# Substitutions in a minibinder against a CBS domain-containing protein

The target is a CBS domain-containing protein from Gammaproteobacteria.

Target sequence: MITVKELMRDNVYSLRPTDTVLDARRLMVEKQIRHIPIVDIHNKFLGLITKHDILALSVSTLSDIDAVERAEIESTILLSEVMKTNVVVAELDTNLLTAGHFLLAQGHGCLPVFDGEHLCGILTESDFVRLAVYLLEKMTHTETDSHH

Starting binder sequence: ENISASAKPEKEGKKYTVIVTLTIDGRPSEDTVEVVPEDDSIPVLVYQNINGRSVFAKLKNGEVTAWVR

Co-folded model of the target and the binder:
Amino acid sequence: MITVKELMRDNVYSLRPTDTVLDARRLMVEKQIRHIPIVDIHNKFLGLITKHDILALSVSTLSDIDAVERAEIESTILLSEVMKTNVVVAELDTNLLTAGHFLLAQGHGCLPVFDGEHLCGILTESDFVRLAVYLLEKMTHTETDSHH
Amino acid sequence: ENISASAKPEKEGKKYTVIVTLTIDGRPSEDTVEVVPEDDSIPVLVYQNINGRSVFAKLKNGEVTAWVR
């Protein structure tokens, strides 16, 4: 049926383990993404950082800090120190319904997609929302067009 | 360098705790991940970074296999 390959994003933005939490926050804003694979100099997958992970770091503090002070702190935290290194992943031929259930059950928001042992994309909850909107629009337009 | 990976599942209800062991030159390192498959016949693939090595584990029908990238 429909597989992960057909919905995933294959233009993956990545960072290095020696990059910082601030780097990840900035990339997420710039590219409007919430999930960043962390890779080494040979583009080998090492782990994952998410917007949720970054926000969880912020919530763990008891102090009120402004955006400048937060950026200073985040610039000192390496991604290797906070990235997730054990994650559920998908293969290209994973059934899309199965992937959807994994996203709902695990609360990750993201499945890195592998072709064999190579990272080739990511699949996120927002991809499913985009699919749902597309399908709903087709249903509406199909009903309208049938009268013309 | 002698490198091998193995894994074993521990089931409690619908949840599996997958215990992955990476052995390098006879020295084991271990990590775990918890997964809840939709049903046991649907494979779940897990990636782990253990001691800088990419270790994959696949759980299907209550059985797990592991390998090093």

Every structure and binding effect described here is computed rather than measured.

## Strands 3 and 4 and their connecting loop

The double mutant V33I/E38Y ranks better than the starting design and becomes the parent, the design on which further substitutions are made. On binder strand 3, V33 has no consistent partner, whereas the longer isoleucine reaches target N86 and V87. In the loop, tyrosine lies against target H101, as glutamate did. Binder D31 loses its hydrogen bond to target N86. Added packing may explain the gain, but neither substitution can be credited alone.

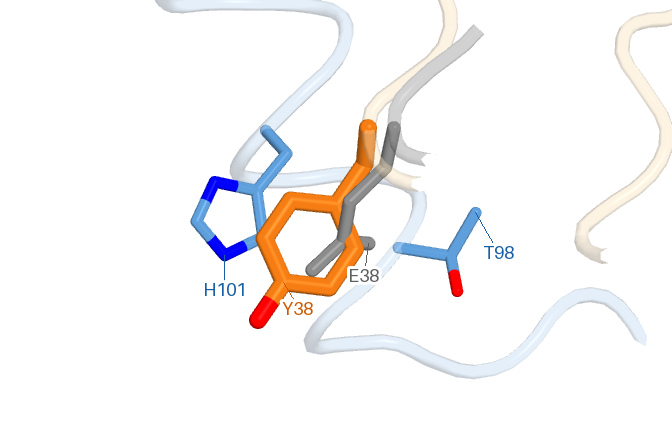
E38Y beside target T98 and H101, with the old side chain in gray, the new one in orange and target residues in blue. Dashes in these pictures mark polar contacts in a single prediction; the text counts only contacts that most of the models share.

Y47D, on strand 4, scores far below the parent. The tyrosine rests against target F45, L46 and V87 and hydrogen-bonds to the F45 backbone, while its own backbone pairs with V87. The mutant cannot be placed reliably on the target. A short, charged aspartate is probably a poor replacement on this nonpolar patch.

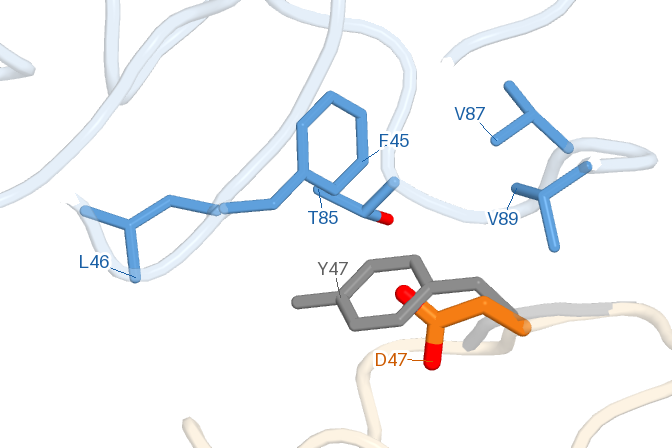
Y47D, overlaid on the parent's pose, with target F45, L46, T85, V87 and V89.

L45F, on the same strand, is predicted to weaken binding. Leucine touches target V89 and E91. Phenylalanine keeps the E91 contact and the backbone pairing with V89 but no longer packs against that valine, suggesting that the rigid ring fits less well than a more flexible chain.

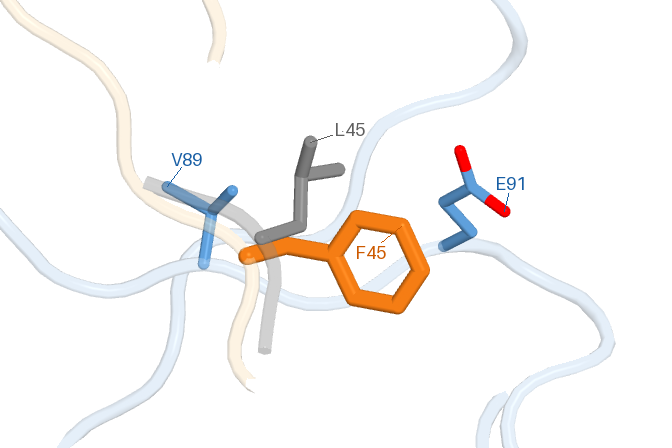
L45F beside target V89 and E91.

The loop mutant I42A/P43K ranks about level with the parent and is not kept. Alanine gives up the contact with target T98, while lysine replaces proline's marginal contact with target F102 by a salt bridge to target E91. Binder Q48 gains a hydrogen bond to target N86, but binder R69 loses its salt bridge with target E117 and approaches the target's positively charged K44. These gains and losses may cancel.

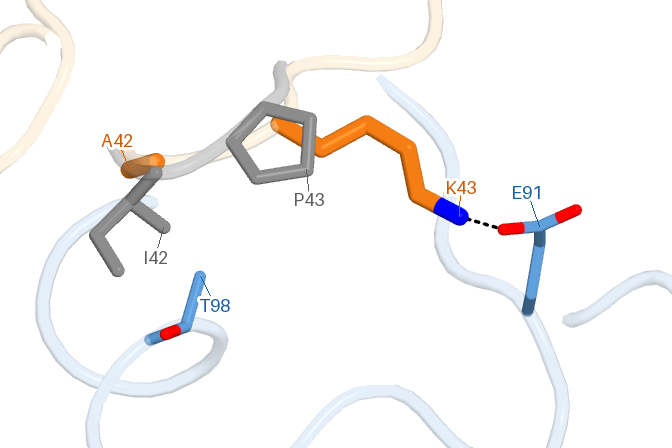
I42A and P43K with target E91 and T98.

Y38F/Q48R is strongly disfavored by the calculation. Phenylalanine preserves the loop's contact with target H101. On strand 4, glutamine lies against target N86, whereas arginine turns to target T85 and hydrogen-bonds to it. Binder K58 gains a salt bridge with target E91, but binder N49 loses its backbone pairing with T85, and binder I33 and Y47 lose packing against target V87 and L46, respectively. Disturbed strand pairing is a plausible cause, although the substitutions are not tested separately.

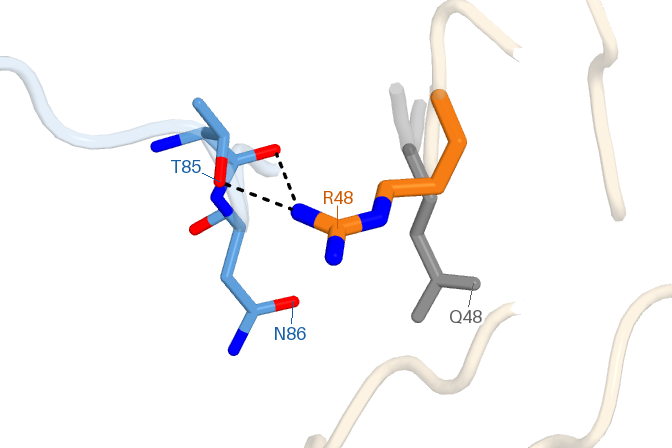
Q48R beside target T85 and N86.

D31I, on strand 3, ranks far worse than the parent. Aspartate only grazes target N86 in this parent, and isoleucine makes no lasting contact. Binder T32 loses its backbone hydrogen bond to N86 and binder I33 leaves target V87, although binder N49 gains contact with target L46. The aspartate may help hold this strand against the polar N86.

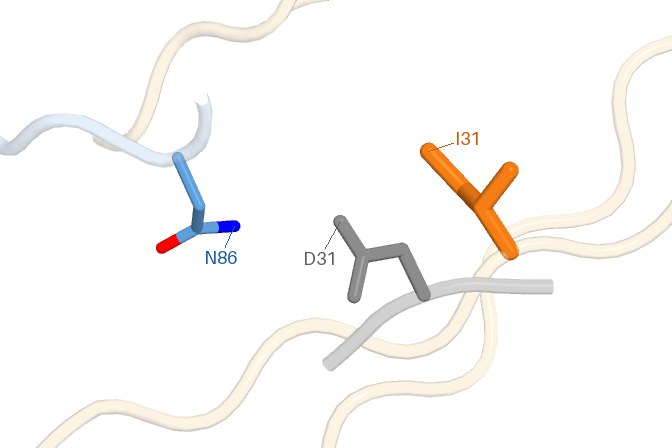
D31I beside target N86.

## The face along target T85 to E91

L45K is predicted to strengthen binding and is carried into the parent. Lysine retains leucine's backbone pairing with target V89 and its packing against V89 and E91, then adds a salt bridge to E91 and a hydrogen bond to the backbone of target G116. Its hydrocarbon stem apparently stands in for leucine while its charged tip finds polar partners. Elsewhere, binder Y38 reaches target L97, and binder R69 trades its salt bridge with target E117 for contacts with target K44 and the F45 backbone.

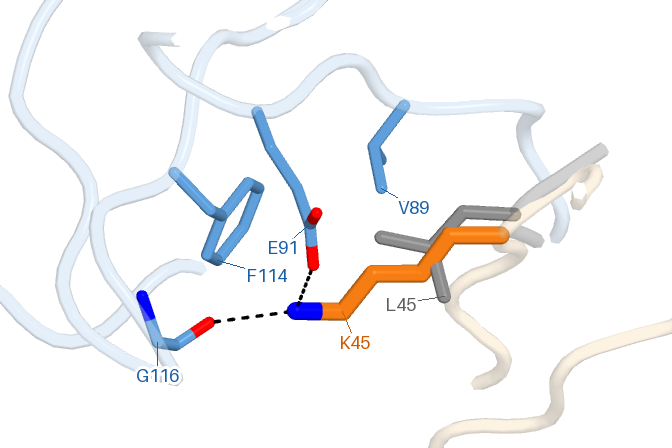
L45K with target V89, E91, F114 and G116.

N49I, on strand 4, scores below the new parent. Backbone pairing with target T85 persists, but the side chain's packing shifts from T85 to target L46, and binder R69 loses its hydrogen bond to the target F45 backbone. The new nonpolar contact seems not to compensate for removing asparagine.

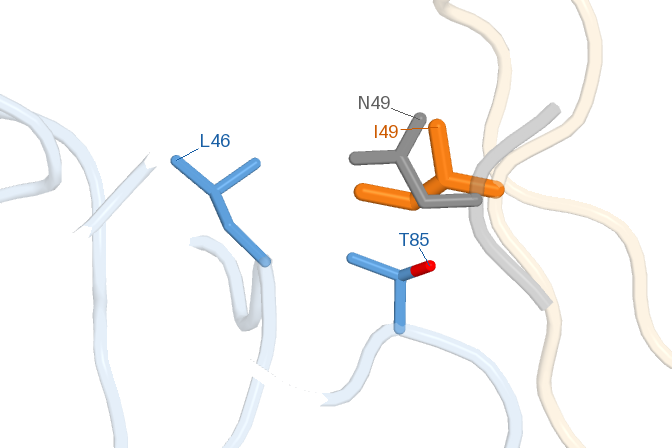
N49I beside target L46 and T85.

V35W, on strand 3, is predicted to impair binding severely. Valine only brushes target V88, whereas tryptophan spreads across V88, F102 and A105. Binder Y47 gains a hydrogen bond to the target L46 backbone, but binder Y38, V46 and R69 lose contacts with target L97, V88 and F45, respectively. The bulky ring may make room for itself at its neighbors' expense.

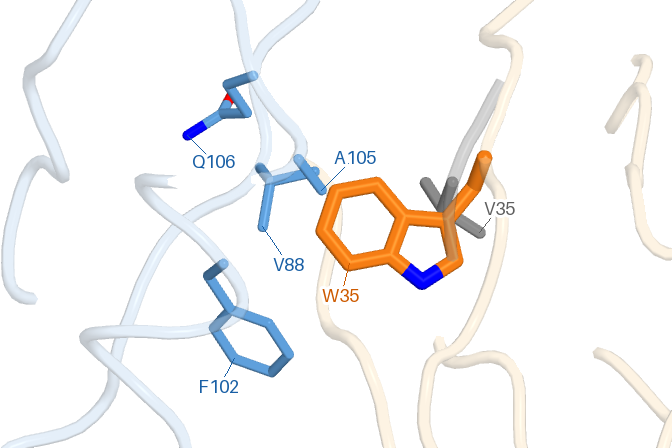
V35W with target V88, F102, A105 and Q106.

Q48F is favored by the calculation, and this mutant becomes the parent. Like glutamine, phenylalanine rests against target N86, and the adjacent binder N49 gains a hydrogen bond to the backbone of target L46. A flat ring may cover N86 more effectively and help seat this end of strand 4.

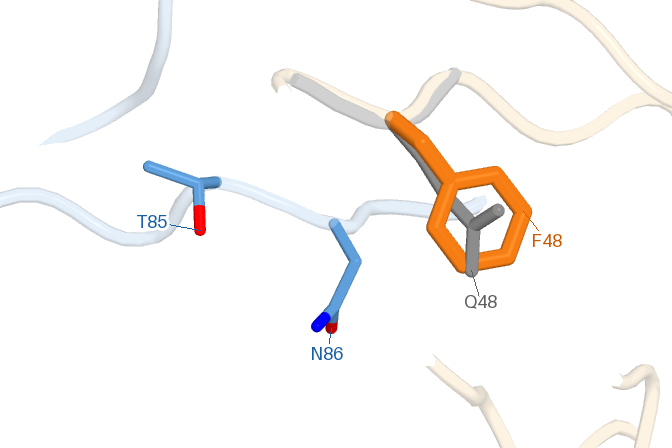
Q48F beside target T85 and N86.

## The binder sheet and C terminus

V44Y/F56Y ranks worse than the parent. On strand 4, valine contacts target V88 and F102, but tyrosine keeps only F102. On strand 5, the new tyrosine retains phenylalanine's contact with target F114 and loses that with E117. Binder I42 gains contact with target F102, and binder R69 leaves target K44 to form a salt bridge with E117. Lost packing may outweigh these gains, though the cost cannot be assigned to either substitution.

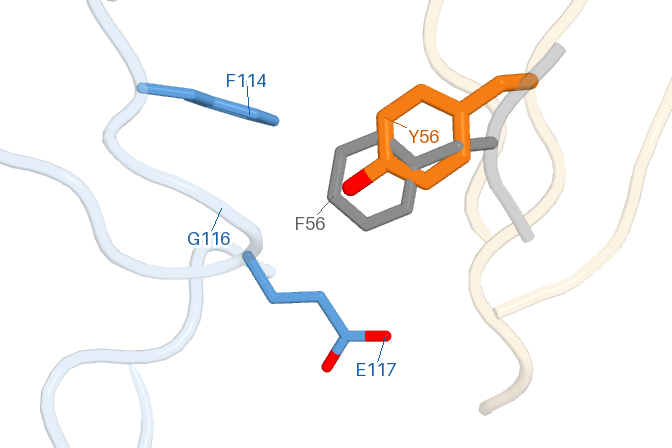
F56Y with target F114, G116 and E117.

D31L scores far below the parent. Here the aspartate hydrogen-bonds to target N86, which a leucine side chain cannot do, and the mutant yields no dependable model of the complex. Together with D31I, this suggests that the position needs a polar group and tolerates aliphatic side chains poorly.

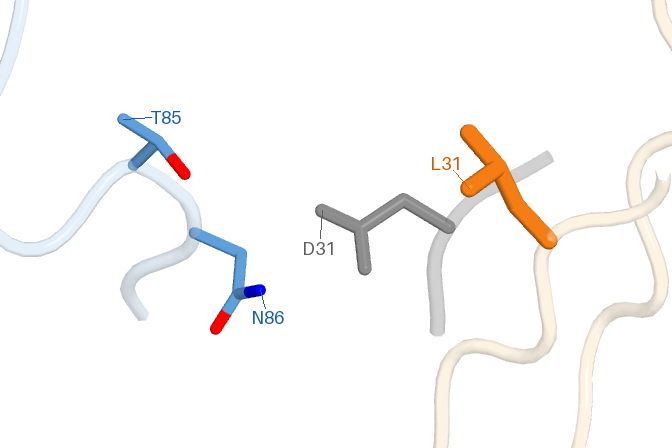
D31L, overlaid on the parent's pose, with target T85 and N86.

N49V is predicted to weaken binding. Like isoleucine, valine keeps the backbone pairing with target T85 and packs against target L46, but asparagine's hydrogen bond to the L46 backbone disappears. Among other shifts, binder Y47 exchanges packing on L46 for target F114, and binder K45 loses its bond to target G116. Both results point to a preference for the polar amide over a branched nonpolar side chain.

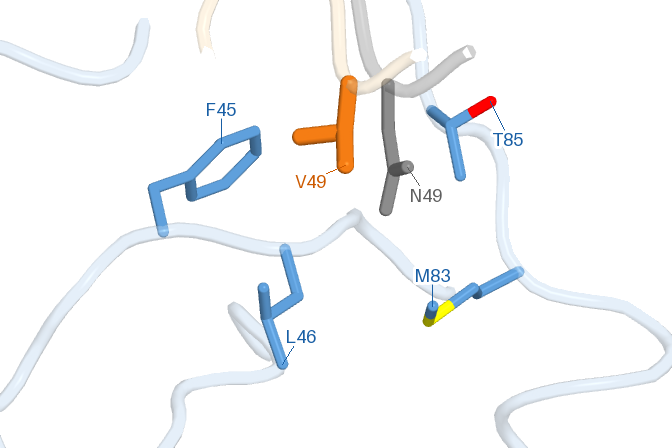
N49V with target F45, L46, M83 and T85.

I33A/R69A leaves the ranking essentially unchanged, and the parent stands. Binder A33 still touches target N86 but not V87. At the C terminus, alanine retains contact with target E117 while shedding arginine's contact with the like-charged target K44. Relief of repulsion may offset lost packing, or both side chains may matter little.

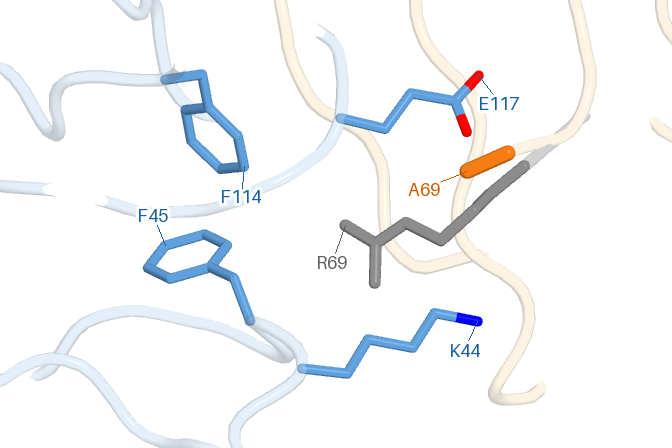
R69A with target K44, F45, F114 and E117.

Y47R ranks far worse than the parent. Arginine preserves the pairing with target V87 and hydrogen-bonds to the backbones of target F45, L46 and T85, but of tyrosine's packing partners only F45 remains. Binder K45 and N49 also lose their bonds to target G116 and L46, respectively. As with Y47D, a charged side chain appears unable to replace the aromatic ring, even when it adds hydrogen bonds.

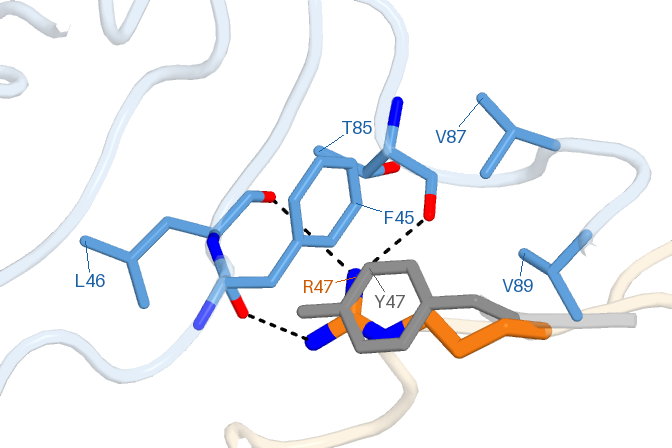
Y47R with target F45, L46, T85, V87 and V89.

F48T is disfavored by the calculation. Phenylalanine lies against target N86, whereas the shorter threonine scarcely reaches it or target T85. This supports the inference that position 48 contributes by covering N86.

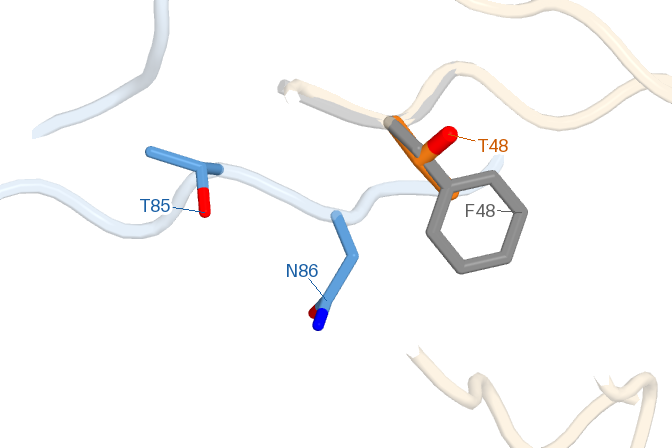
F48T beside target T85 and N86.

## The loop facing the target's helical surface

Y38W scores about the same as the parent and is not adopted. Tyrosine contacts target T98 and H101, and tryptophan extends this to target L97. Either ring seems to fit, and the contacts do not explain why the larger one brings no advantage.

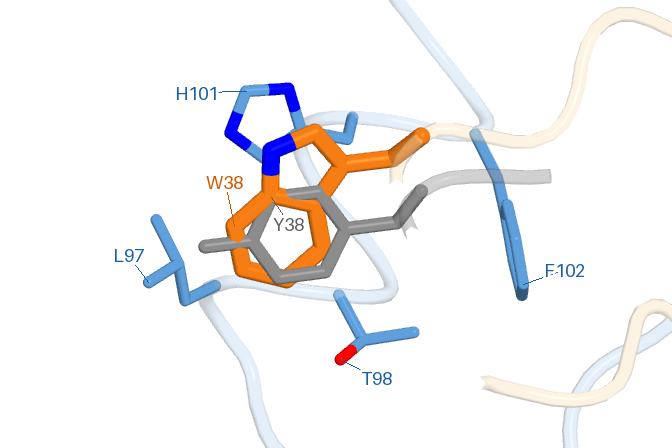
Y38W with target L97, T98, H101 and F102.

V36H has no clear effect on predicted binding, so valine stays. Both side chains rest against target A105, and binder Y38 loses contact with target T98 in the mutant. Histidine finds no new partner for its polar ring.

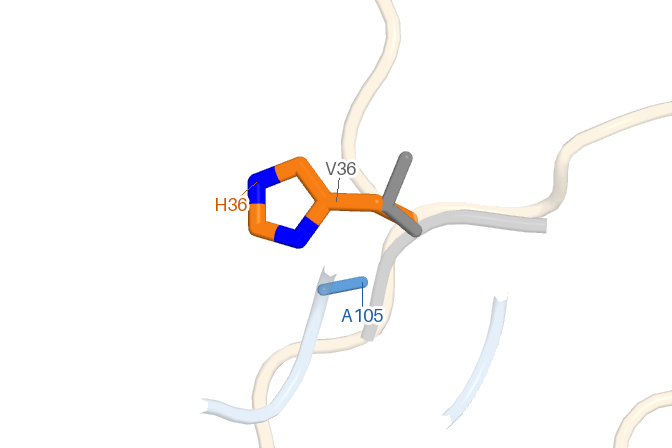
V36H beside target A105.

I42A/V55I ranks on a par with the parent and is not retained. Alanine removes a marginal contact with target T98, which binder Y38 also leaves. Position 55, on strand 5, has no consistent target contact as either valine or isoleucine. Both mutants containing I42A are thus neutral, suggesting that this isoleucine contributes little.

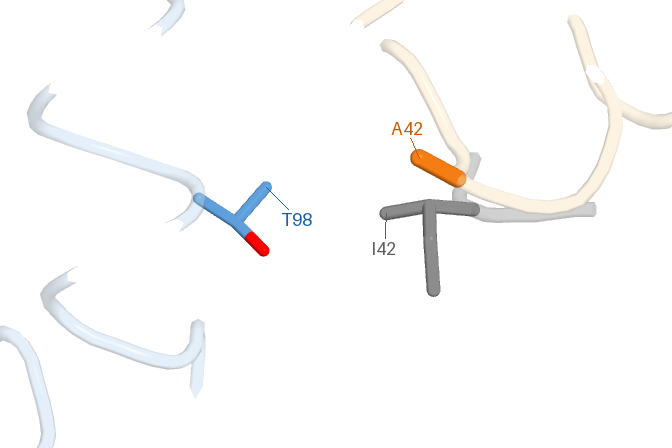
I42A beside target T98.

## The interface as a whole

The best design carries V33I/E38Y/L45K/Q48F. It ranks far better than the starting design, and its interface is predicted with confidence.

Final binder sequence: ENISASAKPEKEGKKYTVIVTLTIDGRPSEDTIEVVPYDDSIPVKVYFNINGRSVFAKLKNGEVTAWVR

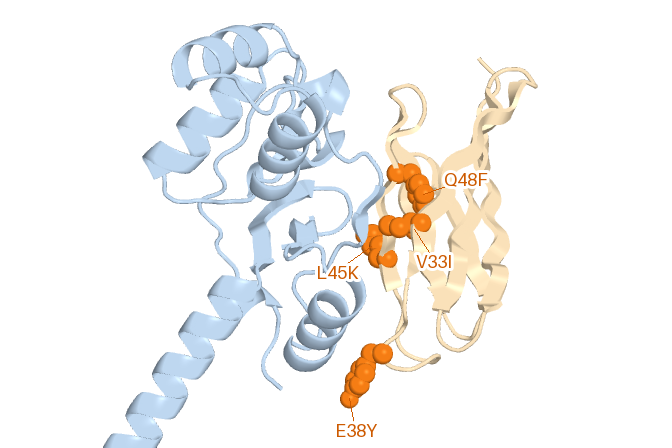
The final complex, with the target in pale blue, the binder in pale orange and side chains that differ from the start as orange spheres.

The predictions favor a binder whose strand 4 pairs through the backbones of positions 45, 47 and 49 with target V89, V87 and T85. Along it, they favor lysine at 45 to reach target E91, tyrosine at 47 on the nonpolar patch of target F45, L46 and V87, phenylalanine at 48 over target N86, and asparagine at 49 to bond with the target backbone. On strand 3, they favor aspartate at 31 beside N86 and the compact valine at 35.

Binder I33 and Y38 are favored as a pair, and V44 with F56 is preferred to tyrosines at both sites. Positions 36, 42 and 69 appear more permissive. The changes to avoid are charged residues at 47, aliphatic residues at 31 or 49, tryptophan at 35, phenylalanine at 45 and a short side chain at 48. In these models, extra contacts tend to help only when the strand pairing and the packing around it survive.